Engineer: A glycine, with no side chain to cover its backbone, lies on one of the strands that form this site on the large ribosomal subunit protein uL22 from Katanobacteria.

The target sequence is: MNEATVLGKYIRISPTKLGRSADLIRGIKVTEAKRRLEFAGNKSAEILLKRVNDGVSNAKNKGLKEENLLVKEVLIGPGPSAKRIRAGAQGRAKRILKKTSQLFIRLEELT

The starting design, a 71-residue helical minibinder, is: GEAVRYVRRRRRRLRRRHPEFKVDEEALERLLEEIDEDEDDLVALAKFVEFLWNNGAKQYSKSEIFYLLNQ

The predicted pose of the binder on its target:
């Protein structure tokens, strides 16, 4: 009841990169988490910040206040790899494996 | 609903790849009965992660369990 969840599927970033940004925010207040992600400024942090903001919006729809939210859980796992075809050396088609991530975030009210 | 089938599939894969995860099958069935078949598969999987962590998998973090389930 006093929580909001956010899901991410097919996020076009590797789980290793996204996991580093997740480590910055796991277990802290949402307001501080957002500051850390904004300061980091990389693509992984931007993606995660967007999802955290989605979670805050979900929480507000349930009547929770942002200042009372904790980033309780951030789970990162591999998603299906995206395949791309591009011209390789000497004009041959080349398959490129683009990693994706799955993301689960749970925000909980402190009290 | 598909959520329970999704969790069972991930359970089978986990057992094959990581037999060190011991699972009380009676407790697992109780968890599966509580899963809303219409909830998102990732939400259901997060519940399974919590179950595993609480039932003997604490040598891994919850995030590591989630990663292993999704390999």

What kind of evidence is there?

Analyst: Every structure and outcome here is predicted, and no binding has been measured. That glycine is the target's Gly77. The binder's fourth helix lies along the stretch from Glu73 to Pro78, while its third helix and the preceding loop face the target's Leu7, Lys9, Gln102 and Phe104.

Engineer: What does the swap K62D do in the fourth helix?

Analyst: The variant ranks far lower than the start. The binder's Lys62 forms a salt bridge with the target's Glu73, and aspartate turns that into a meeting of two negative charges. The repulsion probably outweighs Asp62's new contact with target Leu75 and a new hydrogen bond from binder Ser63 to target Arg26.

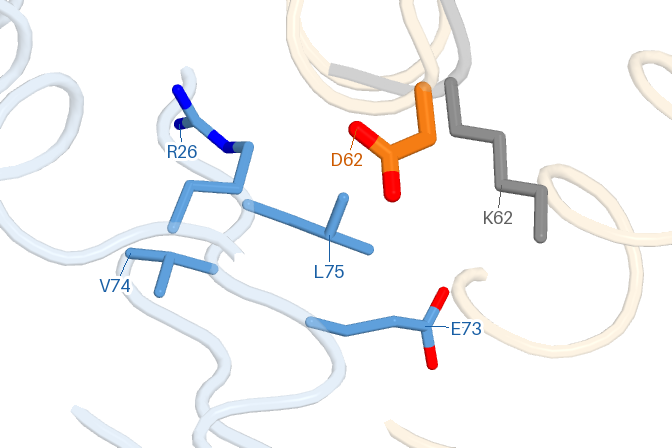
K62D near target Arg26, Glu73 and Leu75, with the old side chain gray, the new one orange and target residues blue. Here and below, any dashes link polar atoms that lie close in one sampled model; the text goes by what most predictions agree on, which may be fewer bonds.

Engineer: And D41R, in the third helix?

Analyst: It ranks about level, so the start remains the current lead. Asp41 has no steady contact with the target. Arginine brings a positive charge near the target's Lys9, apparently at little cost, perhaps because both flexible side chains can turn toward solvent.

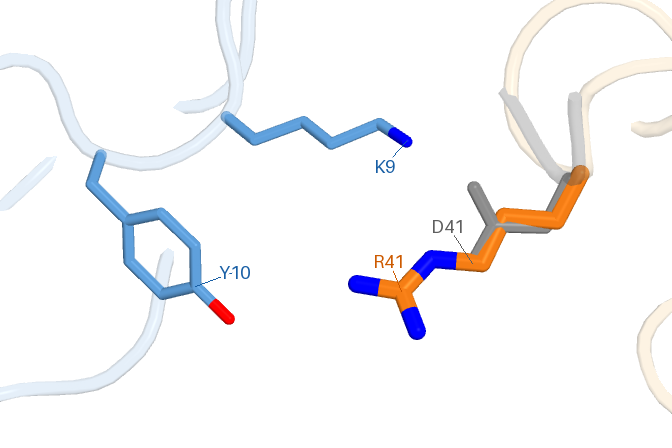
D41R beside target Lys9 and Tyr10.

Engineer: How do K62M, F66Y and N70L fare together?

Analyst: That variant is expected to be a much weaker binder, and it has no reliable placement on the target. In the current lead, Lys62 pairs with target Glu73, Phe66 covers target Leu75, Ile76 and Gly77, and Asn70 touches target Pro78 and hydrogen-bonds to Gln102. Removing a charge, adding a hydroxyl and replacing an amide all at once leaves the cause unresolved.

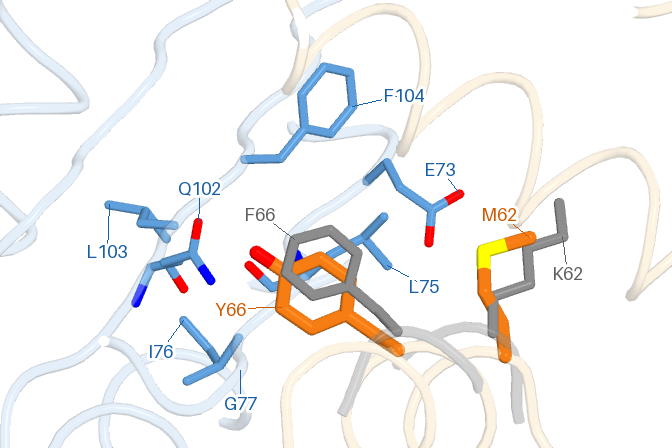
F66Y and K62M laid onto the earlier design's pose, near target Glu73, Leu75, Ile76 and Gly77.

Engineer: What about L42T, F66N and Y67E?

Analyst: They rank far lower, with no trustworthy bound arrangement. Before the swaps, Leu42 rests against the target's Lys9 and Gln102, and Tyr67 meets its Pro15, Gly77 and Pro78, alongside Phe66. Smaller polar or charged residues would plausibly strip away much of that nonpolar cover, though their separate effects are unknown.

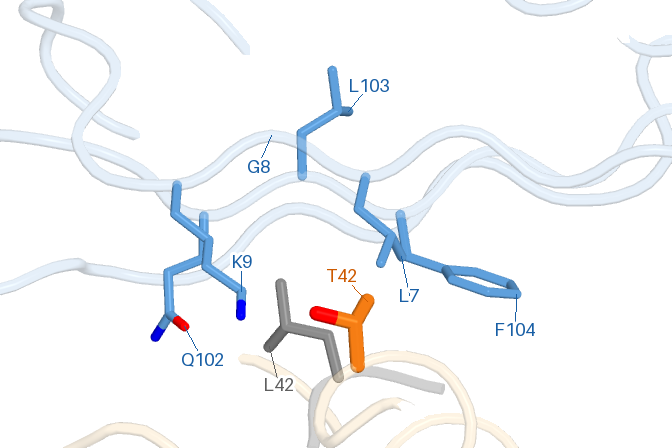
L42T laid onto the earlier design's pose, near target Leu7, Lys9 and Gln102.

Engineer: Suppose the swaps are D41W, L42R and K62E.

Analyst: The combination is expected to reduce affinity sharply, and its position on the target is uncertain. Judging from the current lead, Arg42 would put a positive charge by the target's Lys9, and Glu62 a negative one by its Glu73. Either could hurt, and the bulky tryptophan at the previously free position 41 cannot be judged separately.

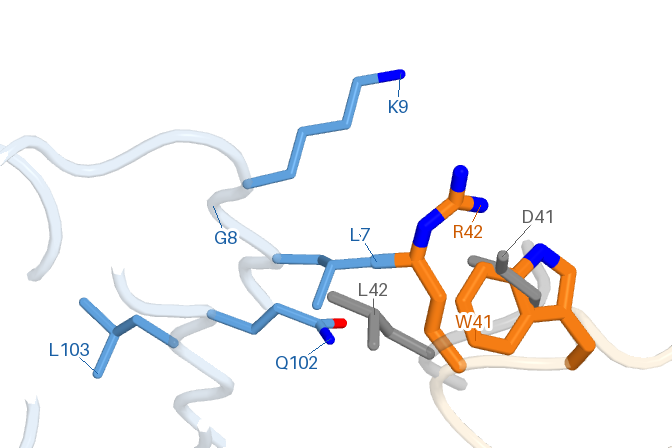
L42R and D41W near target Leu7, Lys9 and Gln102.

Engineer: Where do D40R, L42V and S63I land?

Analyst: Far lower in the ranking, again without a dependable complex. Asp40, in a binder loop, touches target Leu7 and forms a salt bridge with Lys9, a pairing arginine cannot make. Valine shortens the reach of position 42, and isoleucine adds bulk where Ser63 only grazes target Arg26 and Val74 through Ile76. Any of these might contribute.

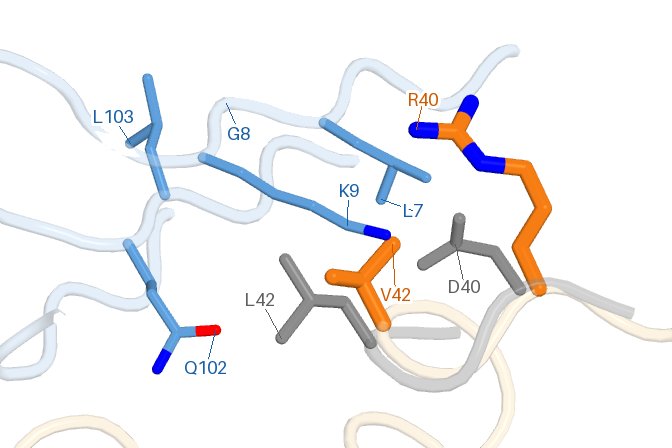
L42V and D40R laid onto the earlier design's pose, near target Leu7, Lys9 and Gln102.

Engineer: What happens with F66V alone?

Analyst: It is a far poorer predicted binder, with no convincing docked position. Phe66 spreads over the target's Leu75, Ile76 and Gly77, and a flat ring suits the backbone that glycine leaves exposed. Valine is also nonpolar but short and branched, so size and shape seem to matter here. The start is still the current lead.

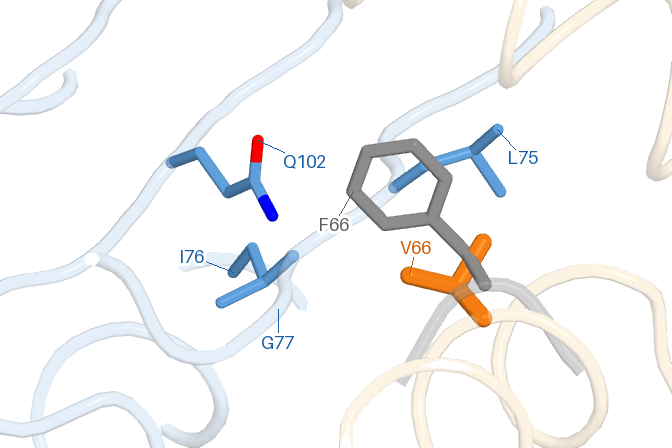
F66V beside target Leu75, Ile76 and Gly77.

Engineer: How does L31F do, in the second helix?

Analyst: It ranks higher and becomes the current lead. Neither leucine nor phenylalanine makes steady contact with the target. Elsewhere, Ser63 gains hydrogen bonds to target Arg26 and the Val74 backbone, while Asn70 loses its bond to target Gln102. The larger ring may adjust how the binder's helices sit, but that is an inference.

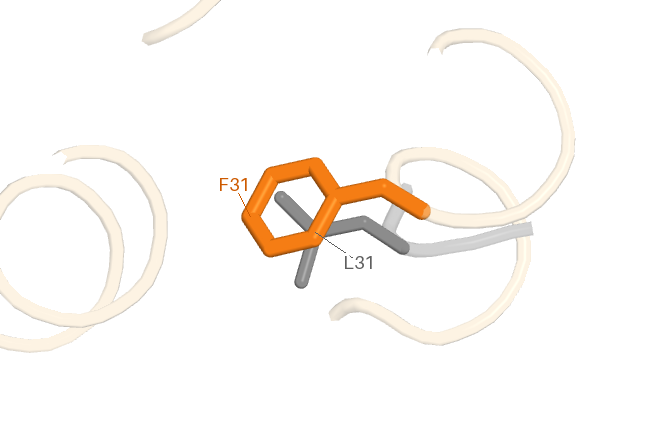
L31F, with no target residue close enough to be drawn.

Engineer: What comes of adding D40K, L42Q and Q71R?

Analyst: This variant is expected to be a weaker binder than the current lead. Lys40 keeps the contact with target Leu7 but loses the salt bridge to Lys9. Gln42 touches Leu7 in place of Lys9 and Gln102, and the binder's terminal residue only brushes target Pro78, as before. The changes around Lys9 are plausible causes, though none is isolated.

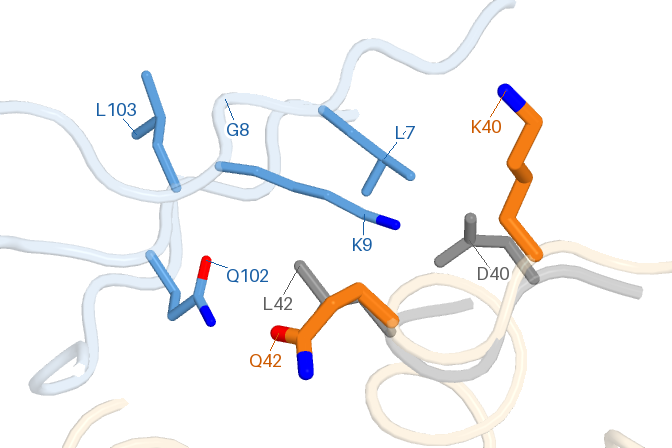
L42Q and D40K near target Leu7, Lys9 and Gln102.

Engineer: And N70L by itself?

Analyst: That swap is expected to enhance affinity, and it joins L31F in the current lead. Asn70, now without its hydrogen bond, lies against the target's Gly77 and Pro78. Leucine keeps those contacts and also reaches Gln102. A nonpolar side chain probably suits the proline ring better than an amide lacking its partner.

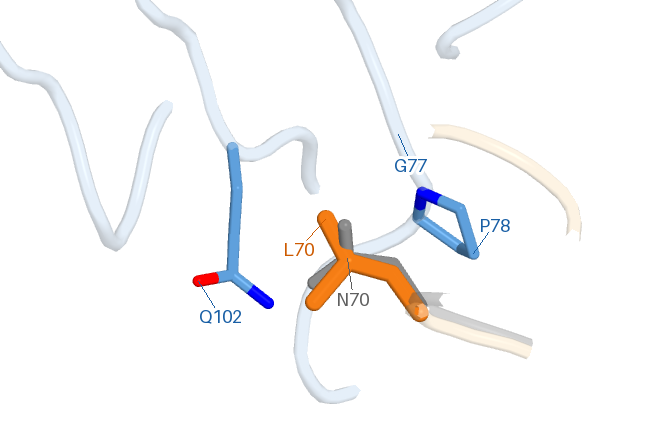
N70L beside target Gly77, Pro78 and Gln102.

Engineer: What is the effect of L42M?

Analyst: The variant ranks lower. Methionine retains leucine's contacts with the target's Lys9 and Gln102 and extends to Leu7, so the contacts don't explain the drop. Touching more of the target does not guarantee a better prediction.

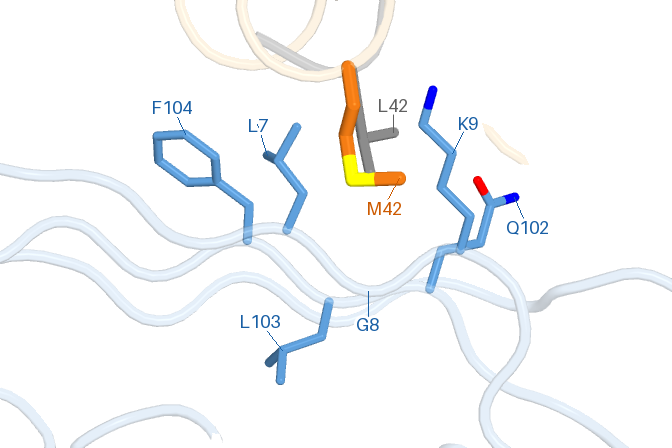
L42M among target Leu7, Lys9, Gln102 and Phe104.

Engineer: How about L70F?

Analyst: Phenylalanine there makes a much poorer predicted binder. It meets the same target residues as leucine: Gly77, Pro78 and Gln102. Since the partners are unchanged, the ring may simply be too large or rigid for the space between them.

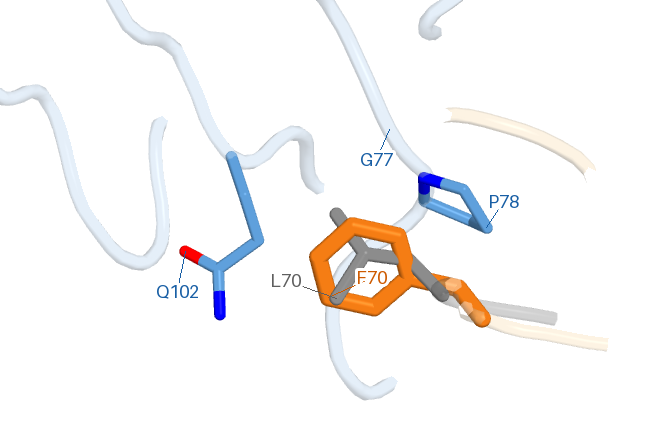
L70F beside target Gly77, Pro78 and Gln102.

Engineer: Take L42F, A46L and Q71M together.

Analyst: They are expected to reduce affinity greatly. Phe42 adds target Leu7 to its neighbours, Leu46 sits against target Phe104 as alanine does, and Met71 still only skims Pro78. However, the binder's Asp40 and Val43 both lose Leu7, and Ser63 loses its bond to the target's Val74 backbone. Extra bulk on the third helix may be levering nearby residues away.

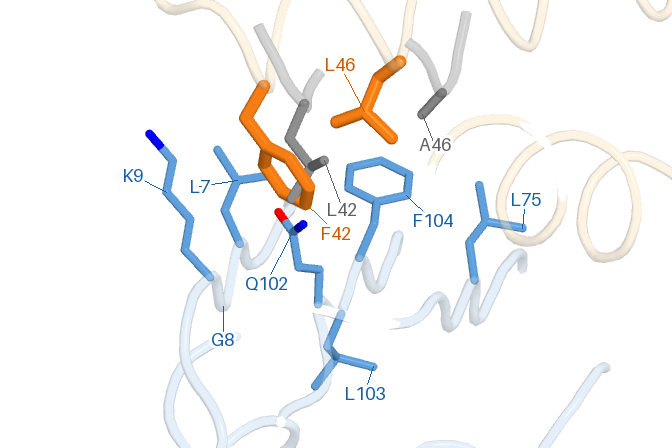
L42F and A46L near target Leu7, Lys9, Gln102 and Phe104.

Engineer: What does L70A give?

Analyst: A lower rank than the current lead. Alanine keeps the target's Pro78 but loses leucine's contacts with Gly77 and Gln102. The binder's Gln71 settles against Pro78, apparently without making up the difference. Taken with the phenylalanine result, this suggests that position 70 prefers a medium-sized nonpolar residue.

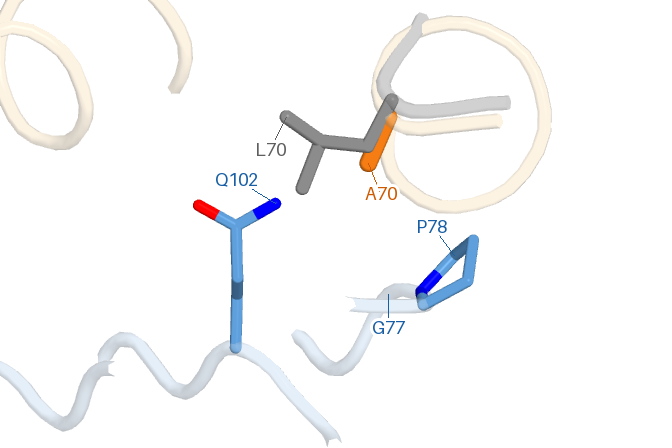
L70A beside target Gly77, Pro78 and Gln102.

Engineer: And the variant with D40I, S63Y and L70T?

Analyst: It is expected to be a far weaker binder. Ile40 still touches target Leu7 but cannot form the Lys9 salt bridge. Tyr63 leans on target Arg26 and Leu75, giving up serine's hydrogen bonds, and Thr70 hardly reaches leucine's former partners. The binder's Leu42 also leaves Lys9 and Gln102. Both contacting helices are disturbed, so no single swap takes the blame.

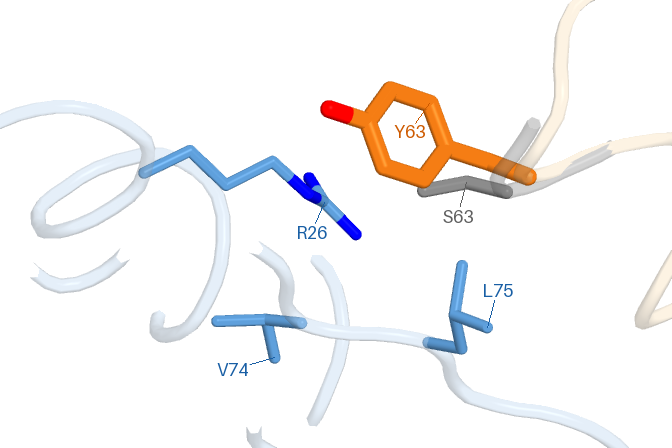
S63Y beside target Arg26, Val74 and Leu75.

Engineer: How do A3K, D40E and A44V compare?

Analyst: They make a better predicted binder, and all three enter the current lead. Position 3 in the first helix and position 44 in the third have no steady target contact before or after. Glu40 stays against target Leu7 but loses the salt bridge to Lys9, which the binder's Asp41 takes up. That handover may preserve the attraction, but the gain belongs to the set as a whole.

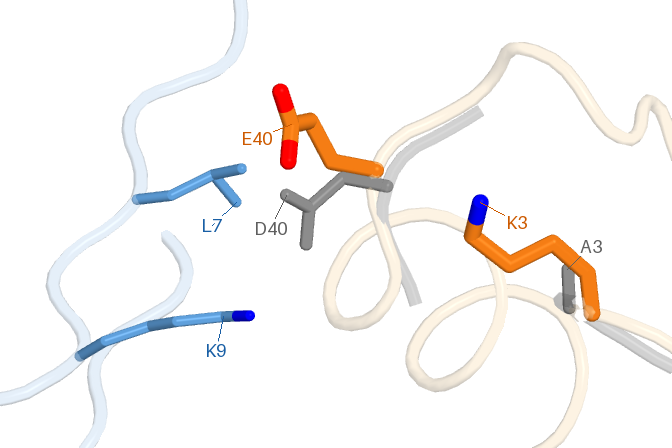
D40E and A3K, with target Leu7 and Lys9 drawn.

Engineer: What follows from E40K, V43T and S63K?

Analyst: The result ranks lower. Lys40 keeps target Leu7 while reversing the charge, and position 43 trades Leu7 for target Phe104. Ser63 makes only light contact in the current lead, whereas lysine forms a salt bridge with the target's Asp23 but also approaches its positive Arg26. The new pairing may be offset by that repulsion or by the other swaps.

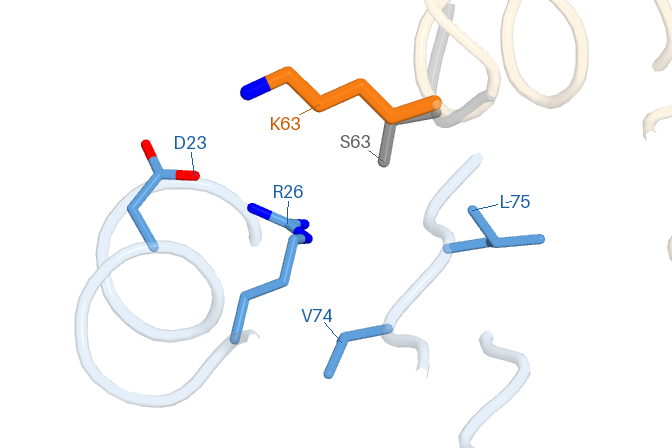
S63K near target Asp23, Arg26, Val74 and Leu75.

Engineer: What about D38G, L42M and A57G?

Analyst: This variant is expected to be a stronger binder and takes over as the current lead. Both glycines are in binder loops, at positions with no steady target contact. Met42 adds target Phe104 to the Leu7, Lys9 and Gln102 that leucine touches in the preceding lead. Lys62 regains a salt bridge to target Glu73 that had lapsed, and Ser63 settles against Leu75, while Asp41 loses Lys9 and Leu70 loses Gly77. Methionine alone ranks lower in the earlier background, so its value may depend on the more flexible loops or the intervening swaps.

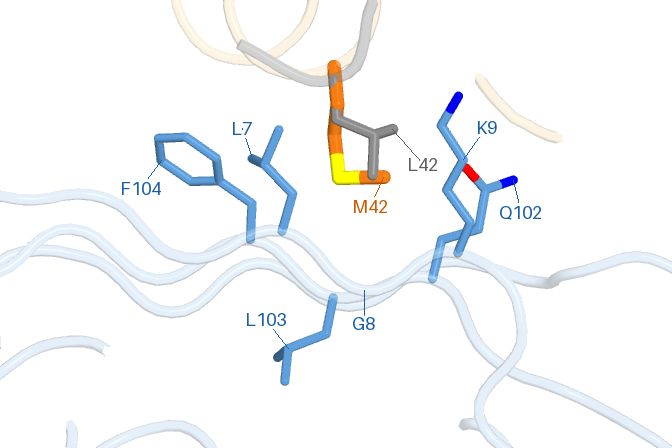
L42M among target Leu7, Lys9, Gln102 and Phe104.

Engineer: Which design is best overall?

Analyst: That last variant, which ranks far higher than the start and has a confidently predicted interface. It carries A3K, L31F, D38G, D40E, L42M, A44V, A57G and N70L.

Its sequence is: GEKVRYVRRRRRRLRRRHPEFKVDEEALERFLEEIDEGEEDMVVLAKFVEFLWNNGGKQYSKSEIFYLLLQ

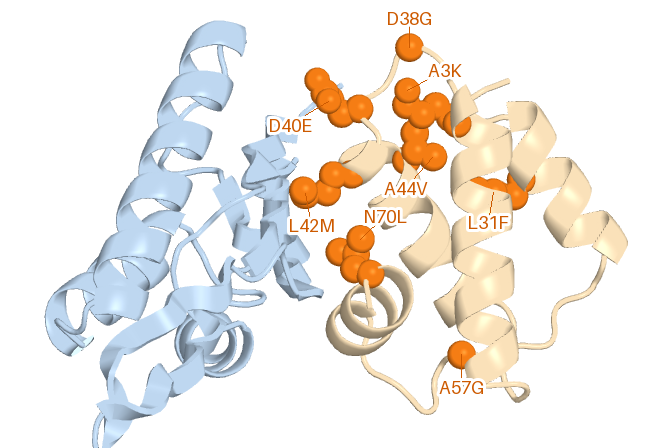
The whole final complex, with the target pale blue, the binder pale orange and side chains that differ from the start as orange spheres.

Engineer: So what does this target want from a binder?

Analyst: The predictions favor nonpolar cover around the target's Gly77: Phe66 over Leu75 through Gly77, Tyr67 against Pro15, Gly77 and Pro78, and a medium-sized Leu70 against Pro78 and Gln102. Tyr67 is present in every lead but never varied alone. Beside this patch, they favor a positive Lys62 facing target Glu73 and a small, polar Ser63, which finally hydrogen-bonds to the target's Ile76 backbone.

On the other side, leucine or methionine at binder position 42, depending on background, joins Val43 and a small Ala46 to cover target Leu7, Lys9, Gln102 and Phe104. Every lead has an acidic residue at position 40, although a salt bridge to Lys9 appears dispensable. Positions away from the interface also seem to matter, as Phe31 shows.

The predictions argue against a negative charge at 62, a small side chain at 66, and either a ring or alanine at 70. With less certainty, since those swaps come in groups, they also disfavor positive charge at 40, polar residues at 42, and extra bulk at 46 or 63.